Editing a minibinder against a clostridial tautomerase

The target is a tautomerase enzyme from Clostridia, and the sequence used here may be a single domain of it.

Target sequence: MPCINIRLRREGVQLDIKGFAHKLAQQMDIEVERINIIVDYYDETDAFMGSNADQLIIILWISERNEKQFIKNLVKSTADLAKKYFHKEGRSTAVMCNLIKEGHLFISNQIKKEE

The site combines two helical patches with the loops beside them. One helix presents His22, Lys23 and Gln26, and the other presents Lys84 and Tyr85, followed by a loop bearing His87 and Glu89. A second loop runs from Glu11 to Asp16. The binder is a 94-residue minibinder that faces this surface mainly with its third and fourth helices.

Starting binder: SSRREREARQEELRRQLQALAARMKEAAAGDGEAAKKELRSLLKELIELLKEMKKNGAPLDVNEKDAAYDALNAVSKKIKIPKSTLYEIVSLIQ

Co-folded model of the target and the binder:
Amino acid sequence: MPCINIRLRREGVQLDIKGFAHKLAQQMDIEVERINIIVDYYDETDAFMGSNADQLIIILWISERNEKQFIKNLVKSTADLAKKYFHKEGRSTAVMCNLIKEGHLFISNQIKKEE
Amino acid sequence: SSRREREARQEELRRQLQALAARMKEAAAGDGEAAKKELRSLLKELIELLKEMKKNGAPLDVNEKDAAYDALNAVSKKIKIPKSTLYEIVSLIQ
Repeated sequence: MPCINIRLRREGVQLDIKGFAHKLAQQMDIEVERINIIVDYYDETDAFMGSNADQLIIILWISERNEKQFIKNLVKSTADLAKKYFHKEGRSTAVMCNLIKEGHLFISNQIKKEE
Repeated sequence: SSRREREARQEELRRQLQALAARMKEAAAGDGEAAKKELRSLLKELIELLKEMKKNGAPLDVNEKDAAYDALNAVSKKIKIPKSTLYEIVSLIQ
């Protein structure tokens, strides 16, 4: 279950988060219901981005049990689609992927089983 | 108009969207002021087509949305799209 946090400067545009999720699921060949996306908007005065004031920052969480190539593809696809769907082509983009160890994921009332 | 006529109109609009997206990407491969002028005209066509599709109950599917965003981004690499225009197009695509 990929979890995706996208940090964007607030500009008043309505973002097509649903379209992004559906296309990502299609590219990764997974059920769209397995994708979780939250966009966190920040105001210009709440952030310092060094030399790139409108940088796209994305944080991913995914289980370490996934195939290495699948994780790489997810990182690449998320970056490319986010730039396209959130109109950040030509902007600096950072994607940071965190791997969740077995036993460190709880869904519903149970910790995800190791194995 | 009948259900068949409505469905035929929707299919025609979908074909027009795919054709327009392709024209936008092709025109974006061009250079110079003539190419930029054409791209501005194609953006206006896109807005009108998307409005017509909404009016006729023809929402974009996943692939049509992706093609529209591809075309829009290709244009944005060649000309500056005013923010109000960009926001209108994105709202209509959704």

All structures and outcomes here are computed, so every verdict on binding is a prediction from a modeled interface and not a measurement. Each design is made from, and compared with, the best one so far, which I call the parent sequence.

1. I93M changes a residue in the binder's fourth helix, where Ile93 has no steady contact with the target. Predicted affinity improves. Met93 makes no steady contact either, but the interface shifts elsewhere. Binder Asn73 trades its hydrogen bond to the backbone of target Lys84 for one to Glu89, and binder Lys83 and Leu86 settle against target Val13. Binder Tyr87 loses its hydrogen bond to target Glu11, and binder Val90 leaves target His87. The benefit is presumably indirect, and the contacts do not reveal its cause. I93M is carried forward.

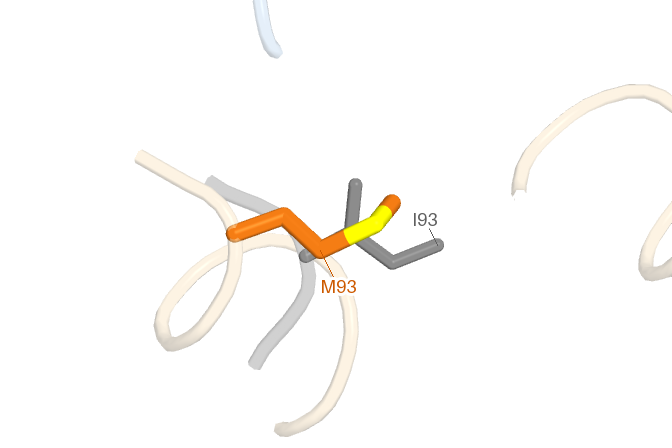
I93M, with no target residue near enough to draw; in the close-ups the old side chain is gray, the new one orange and target residues blue. The close-ups each come from a single predicted structure, whose polar contacts are dashed; a bond that most other predictions lack is treated as absent in the text.

2. D66E lengthens an acidic side chain in the third helix. Binder Asp66 lies against target Lys23, forms salt bridges with Lys23 and Lys84, and hydrogen-bonds to Tyr85. What the edit does to predicted binding is weaken it sharply. The variant cannot be placed on the target with confidence, so there are no new contacts to read. Since the charge is unchanged, the likely problem is geometry: an extra methylene may carry the carboxylate past the spot where it can meet all these partners. Asp66 stays.

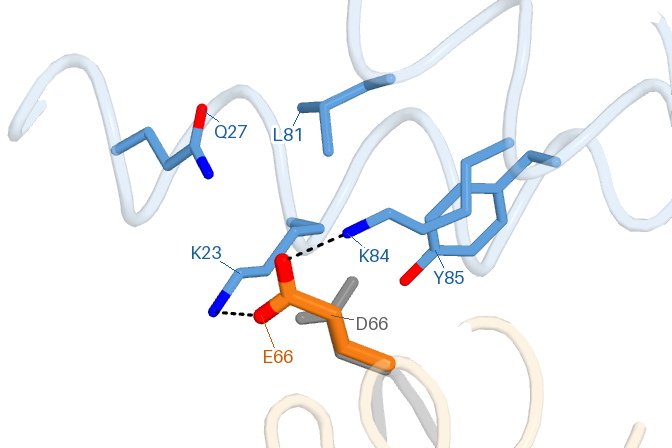
D66E, shown with target Lys23, Gln27, Leu81, Lys84 and Tyr85.

3. N73Q lengthens an amide farther along the third helix, where binder Asn73 rests on target Glu89 and hydrogen-bonds to it. The resulting binder is predicted to outperform the parent sequence. Gln73 now lies against target Lys84, and binder Asp70 gains packing on the same lysine. A longer side chain may simply reach the hydrocarbon stem of Lys84 more easily, and glutamine also generally suits a helix better than asparagine. N73Q joins the parent sequence.

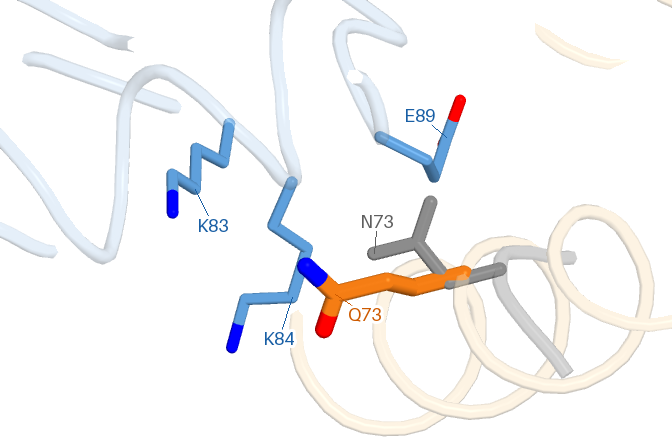
N73Q, shown with target Lys83, Lys84 and Glu89.

4. Y87S replaces a large ring in the fourth helix with a small hydroxyl side chain. Binder Tyr87 leans on Val13 and Gln14 in the target's loop. Next to the parent sequence, the Y87S variant is predicted to bind better. Ser87 hydrogen-bonds to the backbone of target Gln14. Binder Gln73 picks up contact with target Glu89 and binder Lys83 with target Glu11, while binder Asp70 loses its packing on Lys84. My reading is that a short polar residue suits the exposed backbone of this loop better than a bulky ring does. Y87S is kept.

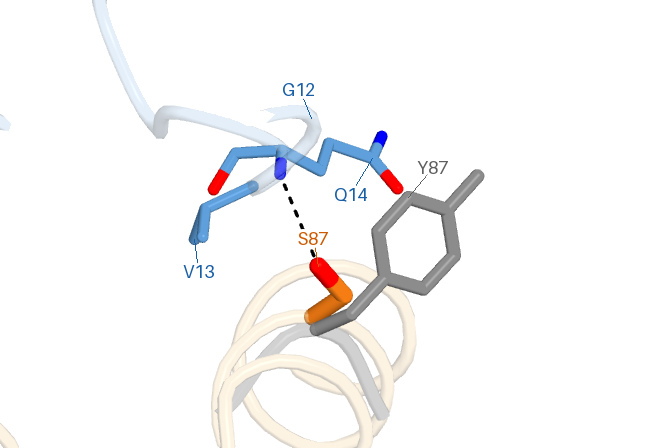
Y87S, shown with target Gly12, Val13 and Gln14.

5. V62I adds a carbon to binder Val62, which sits in the third helix against target His22 and Lys23. Of the two, the parent sequence and the variant, neither is the clearly better binder in the prediction. Ile62 touches the same residues, while binder Asn63 gains a hydrogen bond to target Lys23 and binder Asp70 again lies against target Lys84. The patch seems to accept either branched hydrophobic side chain. The parent sequence keeps Val62.

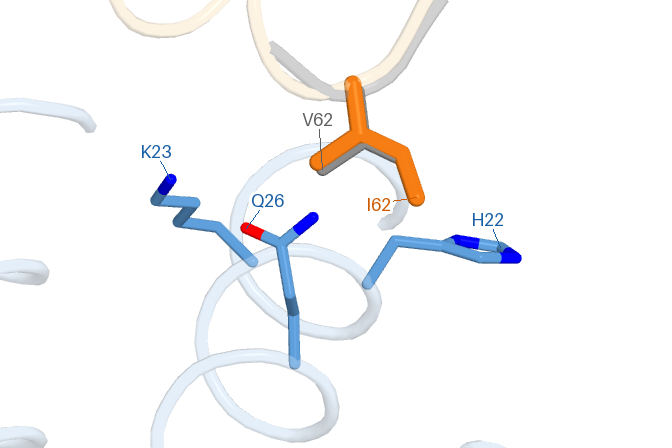
V62I, shown with target His22, Lys23 and Gln26.

6. L86K puts a positive charge in the fourth helix, where binder Leu86 rests against target His87. Predicted affinity worsens greatly, and the modeling finds no reliable arrangement for the complex. Leucine offers a compact nonpolar surface to the histidine ring. Lysine probably gives up that fit and brings an ammonium group into a place where it is costly to shield from water. Leu86 is retained.

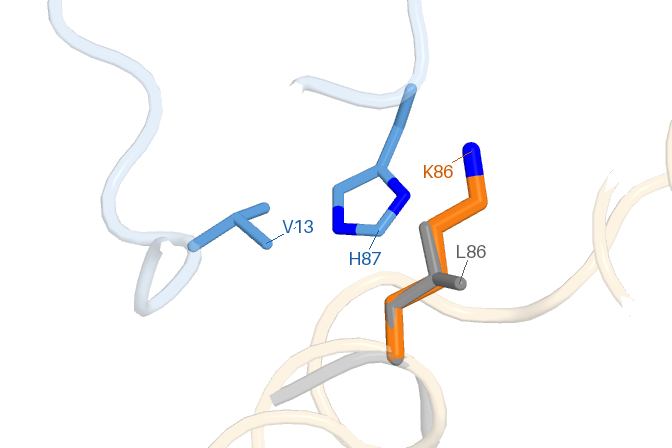
L86K laid onto the earlier design's pose, with target Val13 and His87.

7. D66N keeps the size of binder Asp66 but removes the charge that pairs with target Lys23 and Lys84, next to its hydrogen bond with Tyr85. The effect on modeled binding is to weaken it severely, and no trustworthy docked structure emerges. An amide can still hydrogen-bond, but it cannot form salt bridges. Together with D66E, this suggests that the position needs both the negative charge and the short reach of aspartate. The edit is dropped.

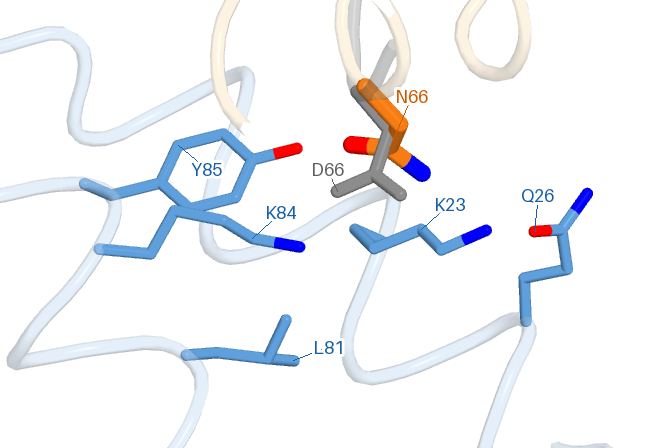
D66N laid onto the earlier design's pose, with target Lys23, Gln26, Leu81, Lys84 and Tyr85.

8. N63D turns an amide into an acid in the third helix, where binder Asn63 hydrogen-bonds to target Gln26. This binder is predicted to perform like the parent sequence. Asp63 keeps the bond to Gln26 and adds a salt bridge with target Lys23. That lysine already pairs with binder Asp66, so another acid may add little once the cost of stripping away its water is paid. Asn63 remains.

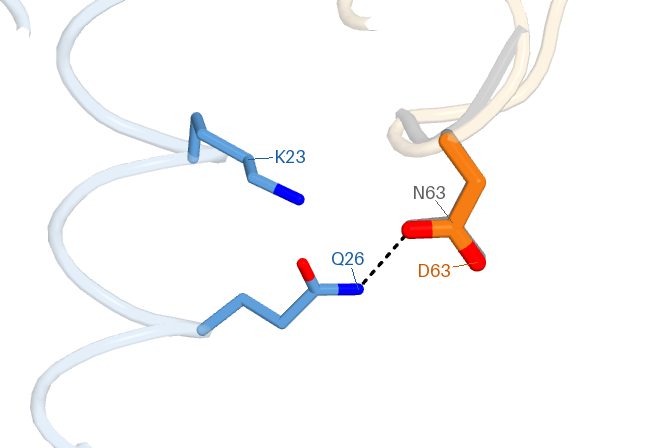
N63D, shown with target Lys23 and Gln26.

9. V62Q/Y69R changes two residues in the third helix. Binder Val62 touches target His22 and Lys23, while binder Tyr69 hydrogen-bonds to target Asp16 and nestles among Asp16, Lys84, Tyr85 and His87. Beside the parent sequence, the variant is expected to bind far worse, and its position on the target is uncertain. Glutamine makes a hydrophobic contact more polar, and arginine replaces a well-surrounded ring with a flexible cation. Either could be responsible, and this design cannot separate them. Neither is kept.

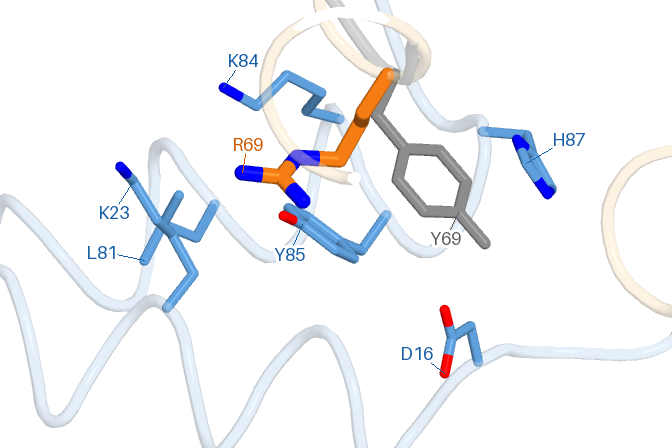
Y69R from the V62Q/Y69R variant, laid onto the earlier design's pose, with target Asp16, Lys23, Leu81, Lys84, Tyr85 and His87.

10. Q73F swaps an amide for an aromatic ring. Binder Gln73 currently lies on target Lys84 and Glu89 and hydrogen-bonds to the latter. Between the parent sequence and the variant, the prediction favors neither. Phe73 spreads across target Lys83, Lys84 and Glu89, with no hydrogen bond. Binder Asn63 also bonds to target Lys23, and binder Asp70 touches target Lys84. Broader packing may offset the lost polar contact, which would fit a position where reach matters more than a particular functional group. Gln73 stays.

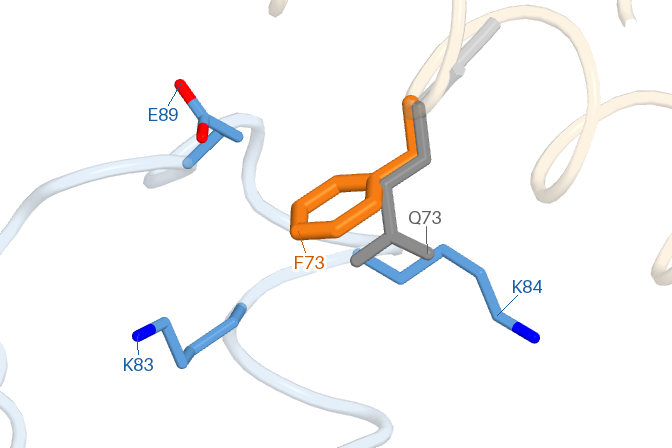
Q73F, shown with target Lys83, Lys84 and Glu89.

11. V62I/V90G edits both contact helices. Binder Val62 sits on target His22 and Lys23, and binder Val90 now lies along target Gln14, Leu15 and Asp16. Computed affinity improves. Ile62 keeps the same partners, whereas Gly90 only grazes Gln14. Binder Ser87 gains contact with target Val13, binder Ser91 with Gln14, and binder Asn63 adds a hydrogen bond to Lys23. V62I alone made no clear difference on this same parent sequence, which points to V90G or to the combination, although V90G is not tested alone. Removing the valine side chain may let the fourth helix settle closer to the loop. Both edits are carried forward.

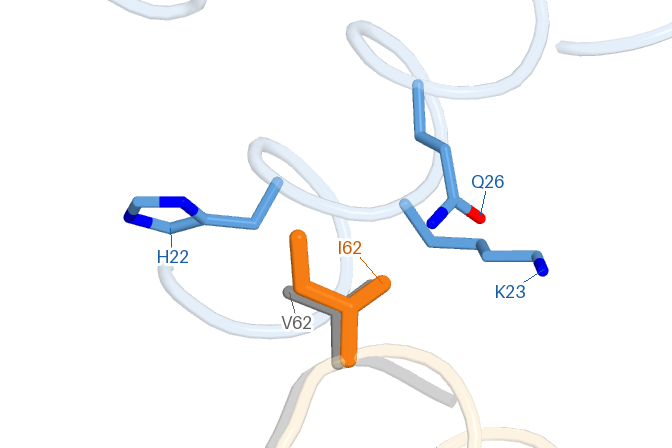
V62I from the V62I/V90G variant, shown with target His22, Lys23 and Gln26.

12. N63D is tried on the updated parent sequence, in which binder Asn63 hydrogen-bonds to both target Lys23 and Gln26. The edit leaves predicted binding about where it is. Asp63 holds on to Gln26 and meets Lys23 through a salt bridge. Amide and acid appear to serve these partners about equally well, as in design 8. The parent sequence is unchanged.

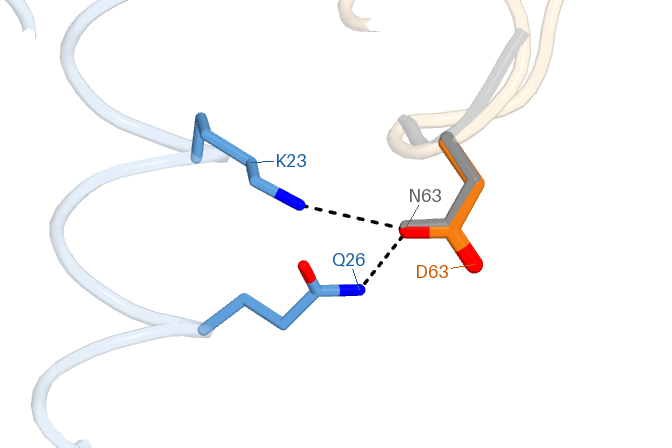
N63D on the updated parent sequence, shown with target Lys23 and Gln26.

13. E48A removes a charge from the second helix, where binder Glu48 makes no lasting contact with the target. In the modeling, this binder performs on a par with the parent sequence. Ala48 is also out of contact, and the only addition is that binder Ser87 rests against target Gln14. The position is probably too far from the interface to matter much. The edit is not kept.

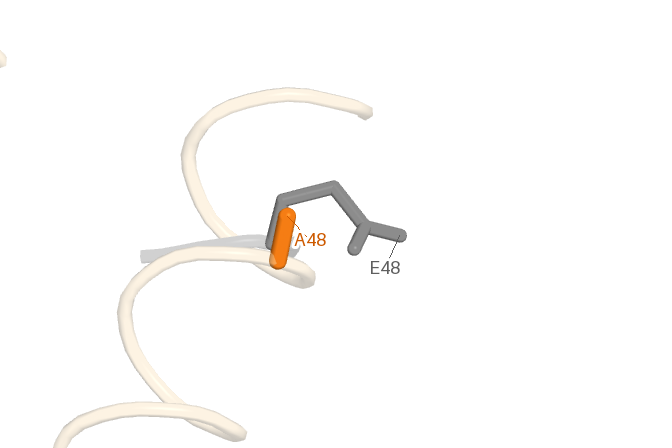
E48A, with no target residue near enough to draw.

14. S91E places a longer, acidic side chain in the fourth helix, where binder Ser91 touches target Gln14. Compared with the parent sequence, the variant is predicted to bind about equally well. Glu91 touches the same glutamine and finds no salt-bridge partner. This looks like an edge position with room for polar side chains of different lengths. Ser91 stays.

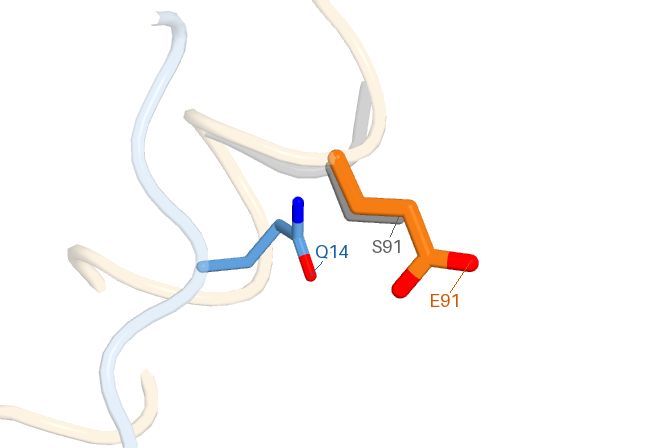
S91E, shown with target Gln14.

15. Y69R is now made by itself. Binder Tyr69 still hydrogen-bonds to target Asp16 and is surrounded by Asp16, Lys84, Tyr85 and His87. Of the two, the parent sequence is by far the better predicted binder, and the variant yields no dependable complex. Arginine could in principle pair with Asp16, but it probably cannot replace the ring's packing, and it brings positive charge near Lys84. This edit could therefore account for the loss in design 9, leaving the effect of V62Q unknown. Tyr69 is retained.

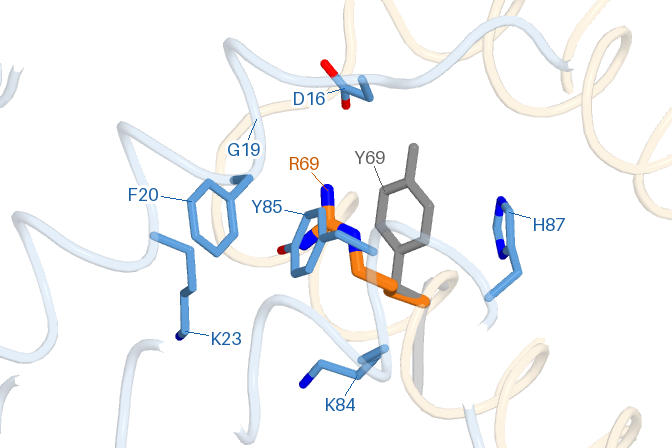
Y69R laid onto the earlier design's pose, with target Asp16, Gly19, Phe20, Lys23, Lys84, Tyr85 and His87.

16. P59K changes the loop leading into the third helix, where binder Pro59 has no steady target contact. Predicted affinity is maintained. Lys59 does not engage the target either, and the loop apparently tolerates the added flexibility and charge. The edit is not adopted.

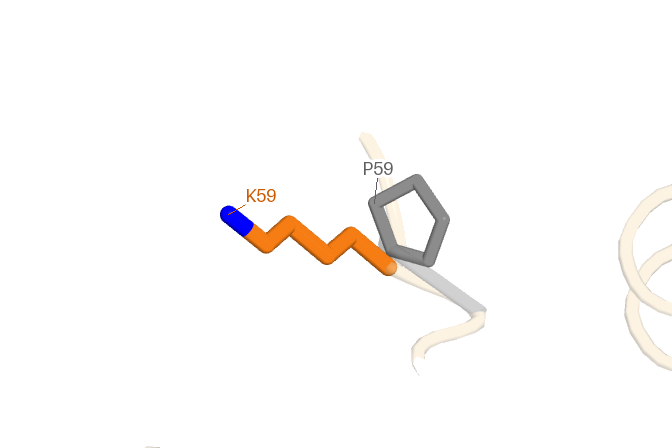
P59K, with no target residue near enough to draw.

The best design overall is design 11, which carries V62I/N73Q/Y87S/V90G/I93M. It is predicted to bind far better than the starting binder, and its interface is modeled with confidence.

Final binder: SSRREREARQEELRRQLQALAARMKEAAAGDGEAAKKELRSLLKELIELLKEMKKNGAPLDINEKDAAYDALQAVSKKIKIPKSTLSEIGSLMQ

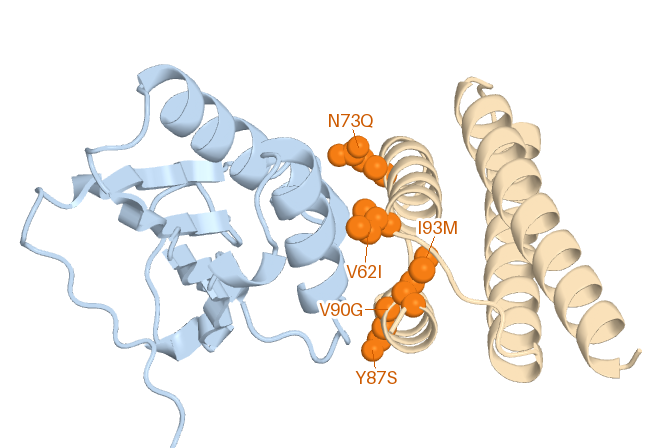
The final complex, with the target in pale blue, the binder in pale orange and the side chains that differ from the start as orange spheres.

For this target, the predictions favor a core of three binder residues. Position 66 wants aspartate, a short acid that meets target Lys23, Lys84 and Tyr85. Position 69 wants a ring such as tyrosine, packed among target Lys84, Tyr85 and His87 and bonded to Asp16. Position 86 wants a nonpolar side chain such as leucine against target His87. Binder Lys65 and Asp70 add salt bridges to target Asp16 and Lys84, though neither is tested by an edit.

Around that core, the predictions allow valine or isoleucine at binder position 62, asparagine or aspartate at 63, and serine or glutamate at 91. At 73 they favor a side chain that reaches well across target Lys84, such as glutamine or phenylalanine. Facing the target's Val13 to Asp16 loop they favor small residues, namely serine at 87 and, in combination with Ile62, glycine at 90. Methionine at 93 is favored for no evident reason. The changes to avoid are lengthening or neutralizing Asp66 and putting a positive side chain in place of Tyr69 or Leu86.